The starting design was a helical minibinder of 75 residues, modelled against a glutathione S-transferase from Betaproteobacteria. Every structure and outcome here was predicted by computer, and none was measured.

Target sequence: MHIRFYHAPDANCCERLLWILDYKRVTYERIDVGLTHVGEHVTRHSPFARVPLMEVNGIALSESMAMAEFIEEIAPNPPLQYTEAFARAQVREICEAVNSSIHPQQNSSTVRYYHPEWSKEEMQPVRANWLRLNLQKLQGRLWLGSQFAVGKQFTMADIFVSIIYRKALDLGVQVSDLPEYEQYWKFLMSDETISGSCPVAP

Starting binder sequence: SEALEYQVDLIWPNLSYAEKEKLEEALAAFREDPKSKERAAKVEAVLREIVEGEDDEQILESAYELIEEVRDLAS

Folding the sequences together gives this model.
Amino acid sequence: MHIRFYHAPDANCCERLLWILDYKRVTYERIDVGLTHVGEHVTRHSPFARVPLMEVNGIALSESMAMAEFIEEIAPNPPLQYTEAFARAQVREICEAVNSSIHPQQNSSTVRYYHPEWSKEEMQPVRANWLRLNLQKLQGRLWLGSQFAVGKQFTMADIFVSIIYRKALDLGVQVSDLPEYEQYWKFLMSDETISGSCPVAP
Amino acid sequence: SEALEYQVDLIWPNLSYAEKEKLEEALAAFREDPKSKERAAKVEAVLREIVEGEDDEQILESAYELIEEVRDLAS
């Protein structure tokens, strides 16, 4: 099985999949769209399926959640998901909160669509405040019996949550506004297996 | 060219007014002489400014595709 993964630098949804692929030690070819001529591959796959994009034996798969679930199926160890049905649903629930309810609403293309008059400097505090407020809302669903996002193990929910927390910091959210997320990040980074595959600098 | 305008149409809705203004100025000059490596480089410089610090996958991908199309035309 031959996997090619198409990504752009600093793209949050791409970072999720890079971490998953590296954590599971899946062999793949990394294609950086800023360094490689990849236009035909991207445009052929759909107007919505840009990057991240994964090719499996030359057949395209898009959407970070679909890719994450596929990778879990082909490389179940080390696990990033539970086996019990309700626990699996809870992991998906948290991943989809990030993927559907938080991340898309602050994408710069989305903000530019509604406020094309704003500069990057005008957009940034609005995007940052969106992430701060919604991570504060999400917090009540996290760490409910362990230091992991869901249940007692590291899962793809930890990857989705911790990466969007780091994006919030990159946009200018202060650690002091999200101190529990910072404690959580330090907990994850203290495990060499978890942190050793993480694409985001500590 | 038809390929160039397709790529411009893909990125255009995702740009601010200021970004559209700068890119249109560079593209207008490039369209007059698409074999000019200097004019191609100016289009690329605008697109590189747009992608600097950018984390949106749609913007990043469409900007890099347009950079490649401009380079191909001027090659």

The binder's fourth helix lay against target residues including A11, C13, G34 and R50. The acidic loop just before that helix reached the target's S108, S109, R112 and R127, while the second helix met target R112, P116 and E117. This design served as the first running best.

## Trial 1: I59N

Binder I59, in helix 4, rested against target S108, S109 and R112. With asparagine in its place, predicted affinity fell sharply. The variant could not be placed reliably on the target, so its contacts are unknown. A polar amide probably could not replace isoleucine's nonpolar packing.

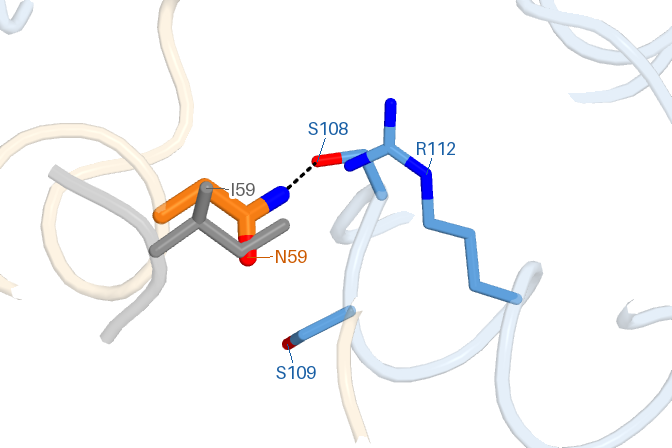
I59N, with the old side chain in gray, the new one in orange and target S108, S109 and R112 in blue. Dashes in these pictures mark polar contacts in a single prediction; some don't hold up in repeat predictions, and the text doesn't count them.

## Trial 2: E54D

E54D shortened a binder loop residue that hydrogen-bonded to target S108 and formed a salt bridge with R112. The substitution was predicted to be harmless but no improvement, and was not kept. Aspartate made both interactions, suggesting that either length of acid fits.

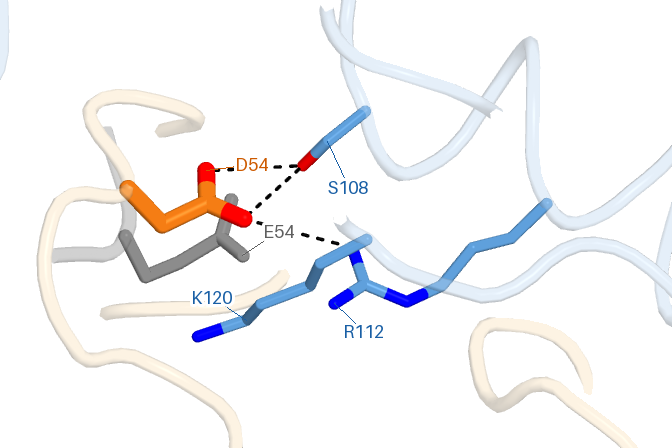
E54D beside target S108, R112 and K120.

## Trial 3: Y64F

In helix 4, Y64F removed the hydroxyl from a binder ring lying against target G34. Predicted affinity hardly moved, and tyrosine stayed. Phenylalanine touched target V33 and G34, so the ring alone seemed sufficient.

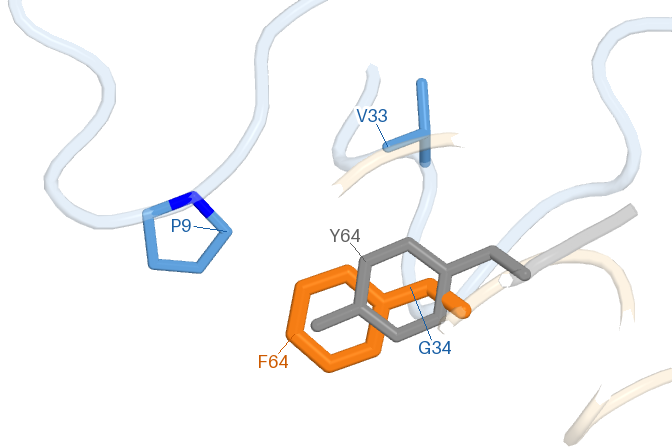
Y64F with target P9, V33 and G34.

## Trial 4: E61A

Binder E61, in helix 4, lay against target R50 and formed a salt bridge with it. Trimming it to alanine raised predicted affinity greatly, and E61A entered the running best. Alanine fitted against target R50 and V51, while binder Y6, L10 and E57 gained contacts with target R44, A49 and R50, respectively. The small side chain probably let the binder settle more snugly, outweighing the lost salt bridge.

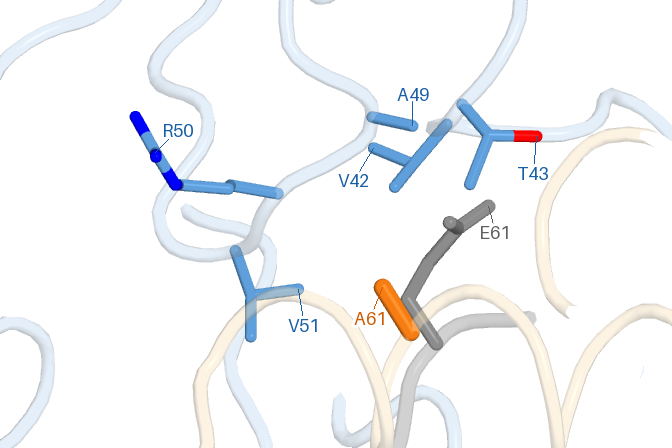
E61A among target V42, T43, A49, R50 and V51.

## Trial 5: E52Y

E52Y replaced a binder loop residue whose backbone hydrogen-bonded to target K120. It was expected neither to help nor to hurt, and was set aside. Tyrosine preserved the bond, plausibly because that bond did not involve the side chain.

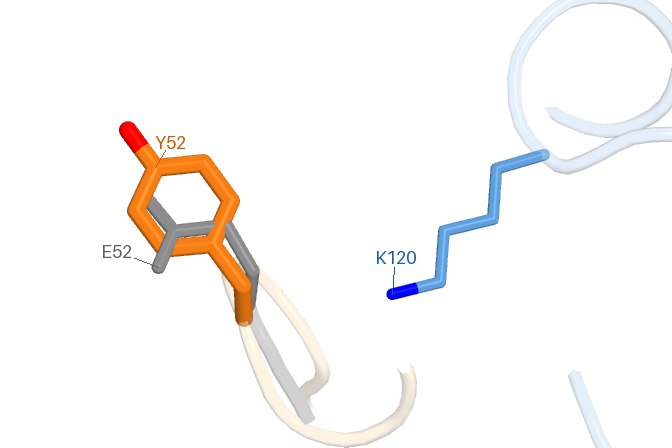
E52Y next to target K120.

## Trial 6: D55L

Binder D55, in the acidic loop, touched target D10 and formed salt bridges with R127 and K167. Changing it to leucine was predicted to be very harmful. Leucine still touched K167 but made neither bridge, and the contacts that binder Y6, L10 and E57 had gained with E61A disappeared. Losing the negative charge beside these basic residues was the likely cause.

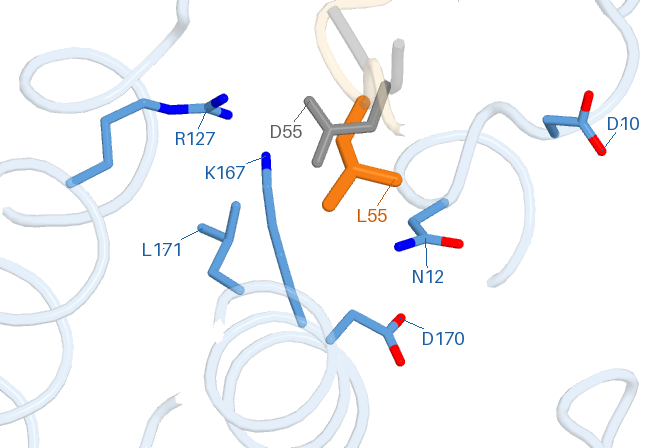
D55L near target D10, R127 and K167.

## Trial 7: E57W

E57W put tryptophan near the start of helix 4. The binder's glutamate had nestled against target A11, C13, R50 and V51, hydrogen-bonding to H103 and the backbones of N12, C13 and V51. Predicted affinity dropped steeply. Tryptophan touched target A8, V33, V42 and A49 through V51, but lost the bonds to N12, C13 and H103, and binder A61 parted from target R50 and V51. The bulky ring apparently could not fill this polar niche and disturbed the packing nearby.

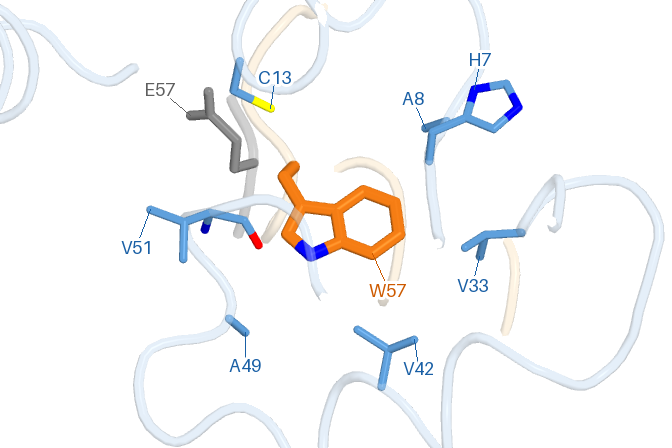
E57W among target A8, C13, V33, V42, A49 and V51.

## Trial 8: P13F

P13F altered a binder loop residue that only grazed target Y113. The predicted effect was neutral, so proline remained. Phenylalanine made similarly faint contact, suggesting a position too peripheral for a larger ring to matter.

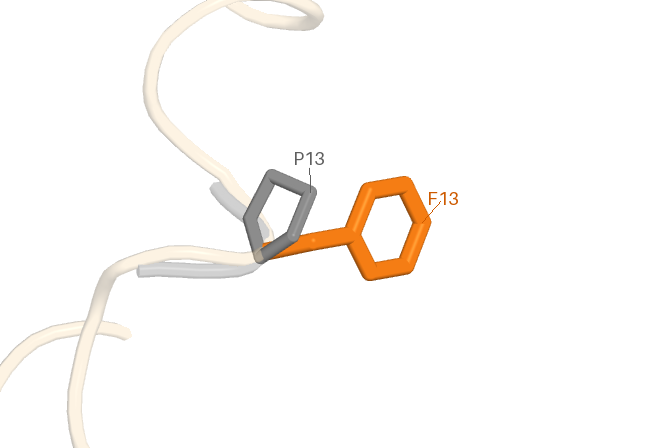
P13F, with no target residue near enough to be drawn.

## Trial 9: D56H

Binder D56, in the acidic loop, hydrogen-bonded to target S109 and to the backbones of S108 and S109. Histidine here was expected to hurt badly. It held no consistent contact with the target, and binder Y6, L10 and N14 also lost packing. A compact carboxylate is well suited to accepting several hydrogen bonds, an arrangement the ring probably could not reproduce.

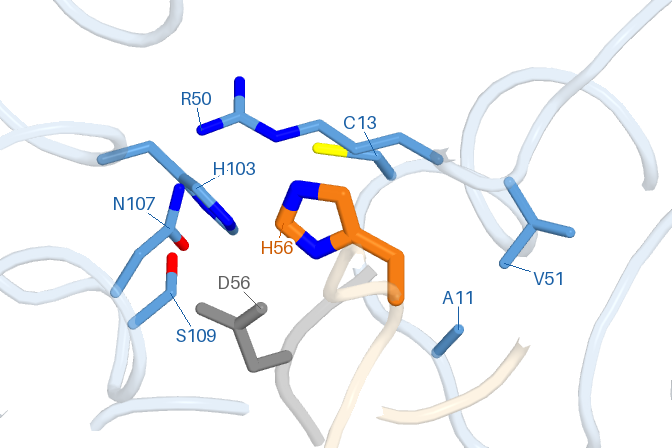
D56H with target H103, N107 and S109 among its neighbours.

## Trial 10: E65G

E65G removed a side chain from binder helix 4 that lay along target H41, V42 and T43 and hydrogen-bonded to the latter two. Predicted affinity rose, and the substitution joined E61A in the running best. Glycine only brushed the target, but new hydrogen bonds linked binder Y6 to the target T43 backbone, binder Q58 to target R50, and binder E68 to the target H37 backbone. Removing bulk, or a charge near target E40, may have let these residues engage.

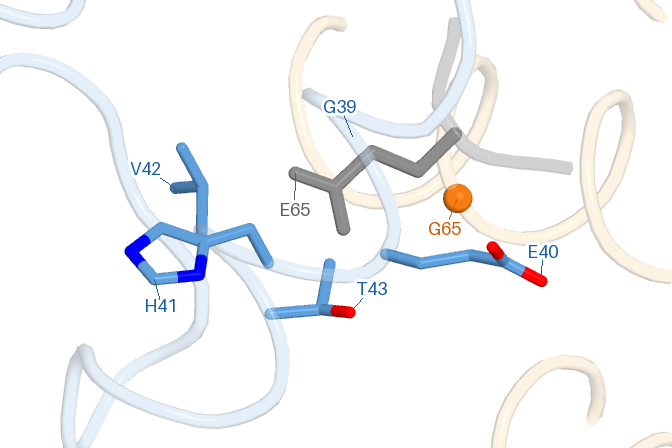
E65G alongside target G39 through T43.

## Trial 11: D55Y

D55Y placed tyrosine at the binder loop position that paired with target R127 and K167. A large fall in predicted affinity followed. Tyrosine leaned on target D10 and made neither salt bridge, while binder Y6 and E68 lost their new hydrogen bonds. Taken with D55L, this suggested that the site favors a negative charge over uncharged bulk.

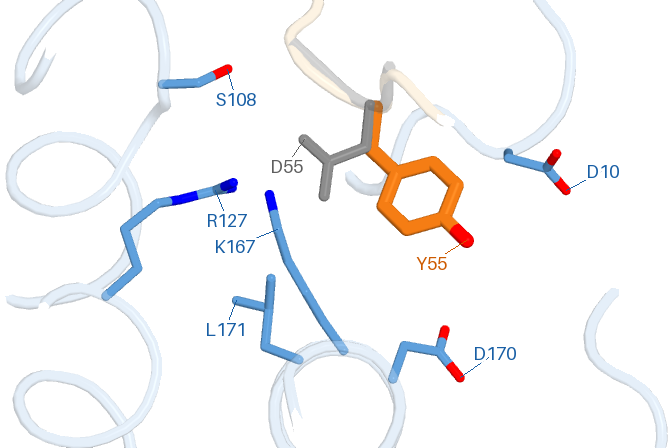
D55Y near target D10, R127 and K167.

## Trial 12: S16N

Binder S16, in a loop, skimmed target R112, P116 and W118. Asparagine left predicted affinity about level and was not adopted. It touched target P116 and hydrogen-bonded to the W118 backbone. The contacts do not explain why this brought no gain.

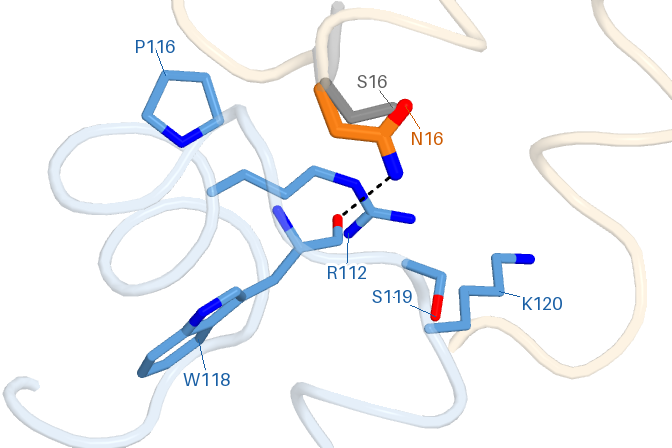
S16N beside target R112, P116 and W118.

## Trial 13: A3R

In helix 1, A3R replaced a binder alanine that had only glancing contact with target R44. The change was predicted to make little difference, and alanine stayed. Arginine found no lasting partner, and probably pointed into solvent.

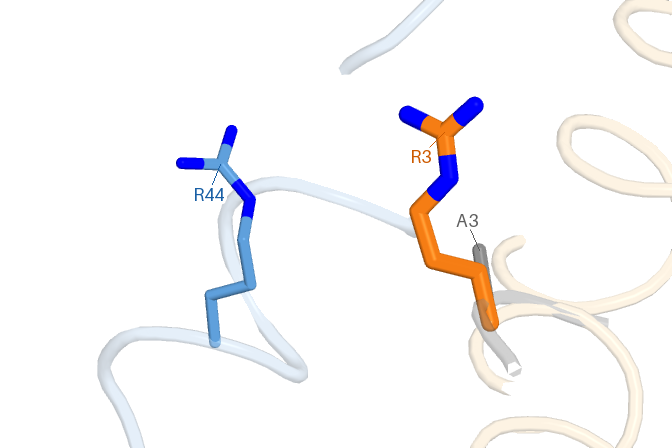
A3R with target R44.

## Trial 14: Y6F

Binder Y6, also in helix 1, lay against target R44 and hydrogen-bonded to the T43 backbone. Predicted affinity held steady with phenylalanine, leaving the running best unchanged. The new ring lost the bond and touched both residues only lightly, so these contacts seemed to contribute little.

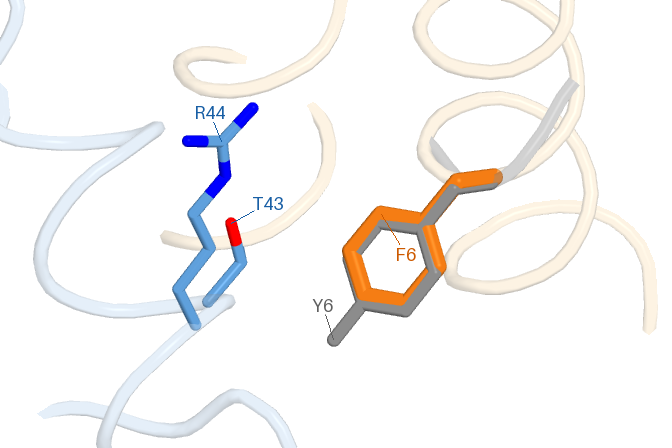
Y6F next to target T43 and R44.

## Trial 15: Y17N

Y17N changed a residue in binder helix 2 that touched target P116 and E117 and shared a backbone-to-backbone hydrogen bond with P116. It was predicted to be harmless, though without benefit, and was not carried forward. Asparagine kept both interactions with P116, implying that the ring and its contact with E117 were dispensable.

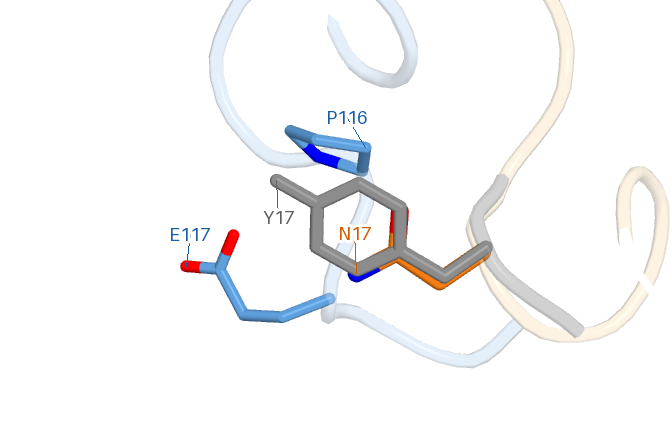
Y17N beside target P116 and E117.

## Trial 16: E68D

Binder E68, in helix 4, touched target T36 and H37, hydrogen-bonded to the H37 backbone and sat near the like charge of E40. Shortening it to aspartate was predicted to be helpful, and E68D was kept. Aspartate hydrogen-bonded to the target backbone at H37, V38, G39 and E40, and rested against H37 and E40. Its shorter reach likely positioned the carboxylate to meet this run of backbone amides.

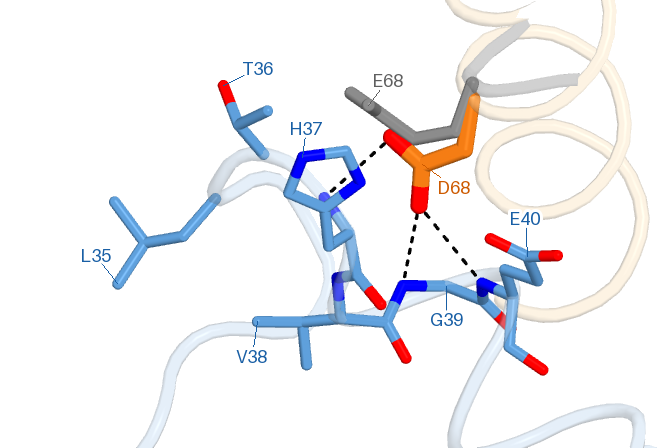
E68D alongside target L35 through E40.

## What the predictions favor

The best design overall combined E61A, E65G and E68D, and its predicted affinity was far above that of the start.

Final binder sequence: SEALEYQVDLIWPNLSYAEKEKLEEALAAFREDPKSKERAAKVEAVLREIVEGEDDEQILASAYGLIDEVRDLAS

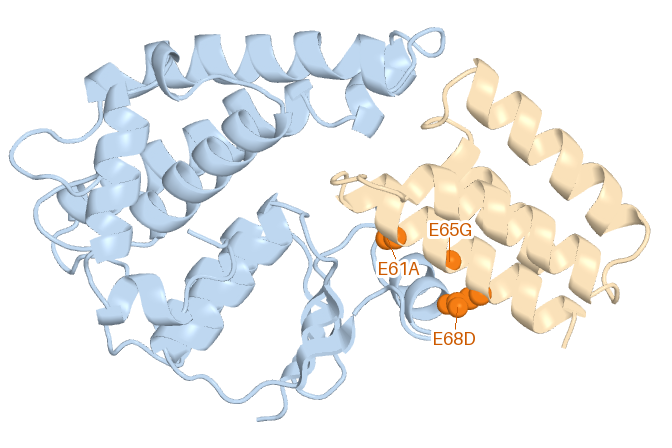
The final complex, with the target in pale blue, the binder in pale orange and the side chains that differ from the start as orange spheres.

The predictions favor an interface carried by the binder's acidic loop and helix 4. They prefer aspartate at binder position 55, facing target R127 and K167, and at 56, bonding to target S108 and S109. They also prefer glutamate at 57 for the niche formed by target N12, C13 and H103, and nonpolar isoleucine at 59. Further along the helix, small residues suit 61 and 65, and a short acid at 68 suits the target backbone from H37 to E40.

Binder positions 3, 6, 13, 16, 17, 52, 54 and 64 each tolerated the one substitution tried, although 54 remained acidic and 64 aromatic. The models argue against trading the acids at 55 through 57 for bulkier, uncharged side chains, putting a polar amide at 59, or keeping long glutamates at 61 and 65, even when these make attractive contacts of their own.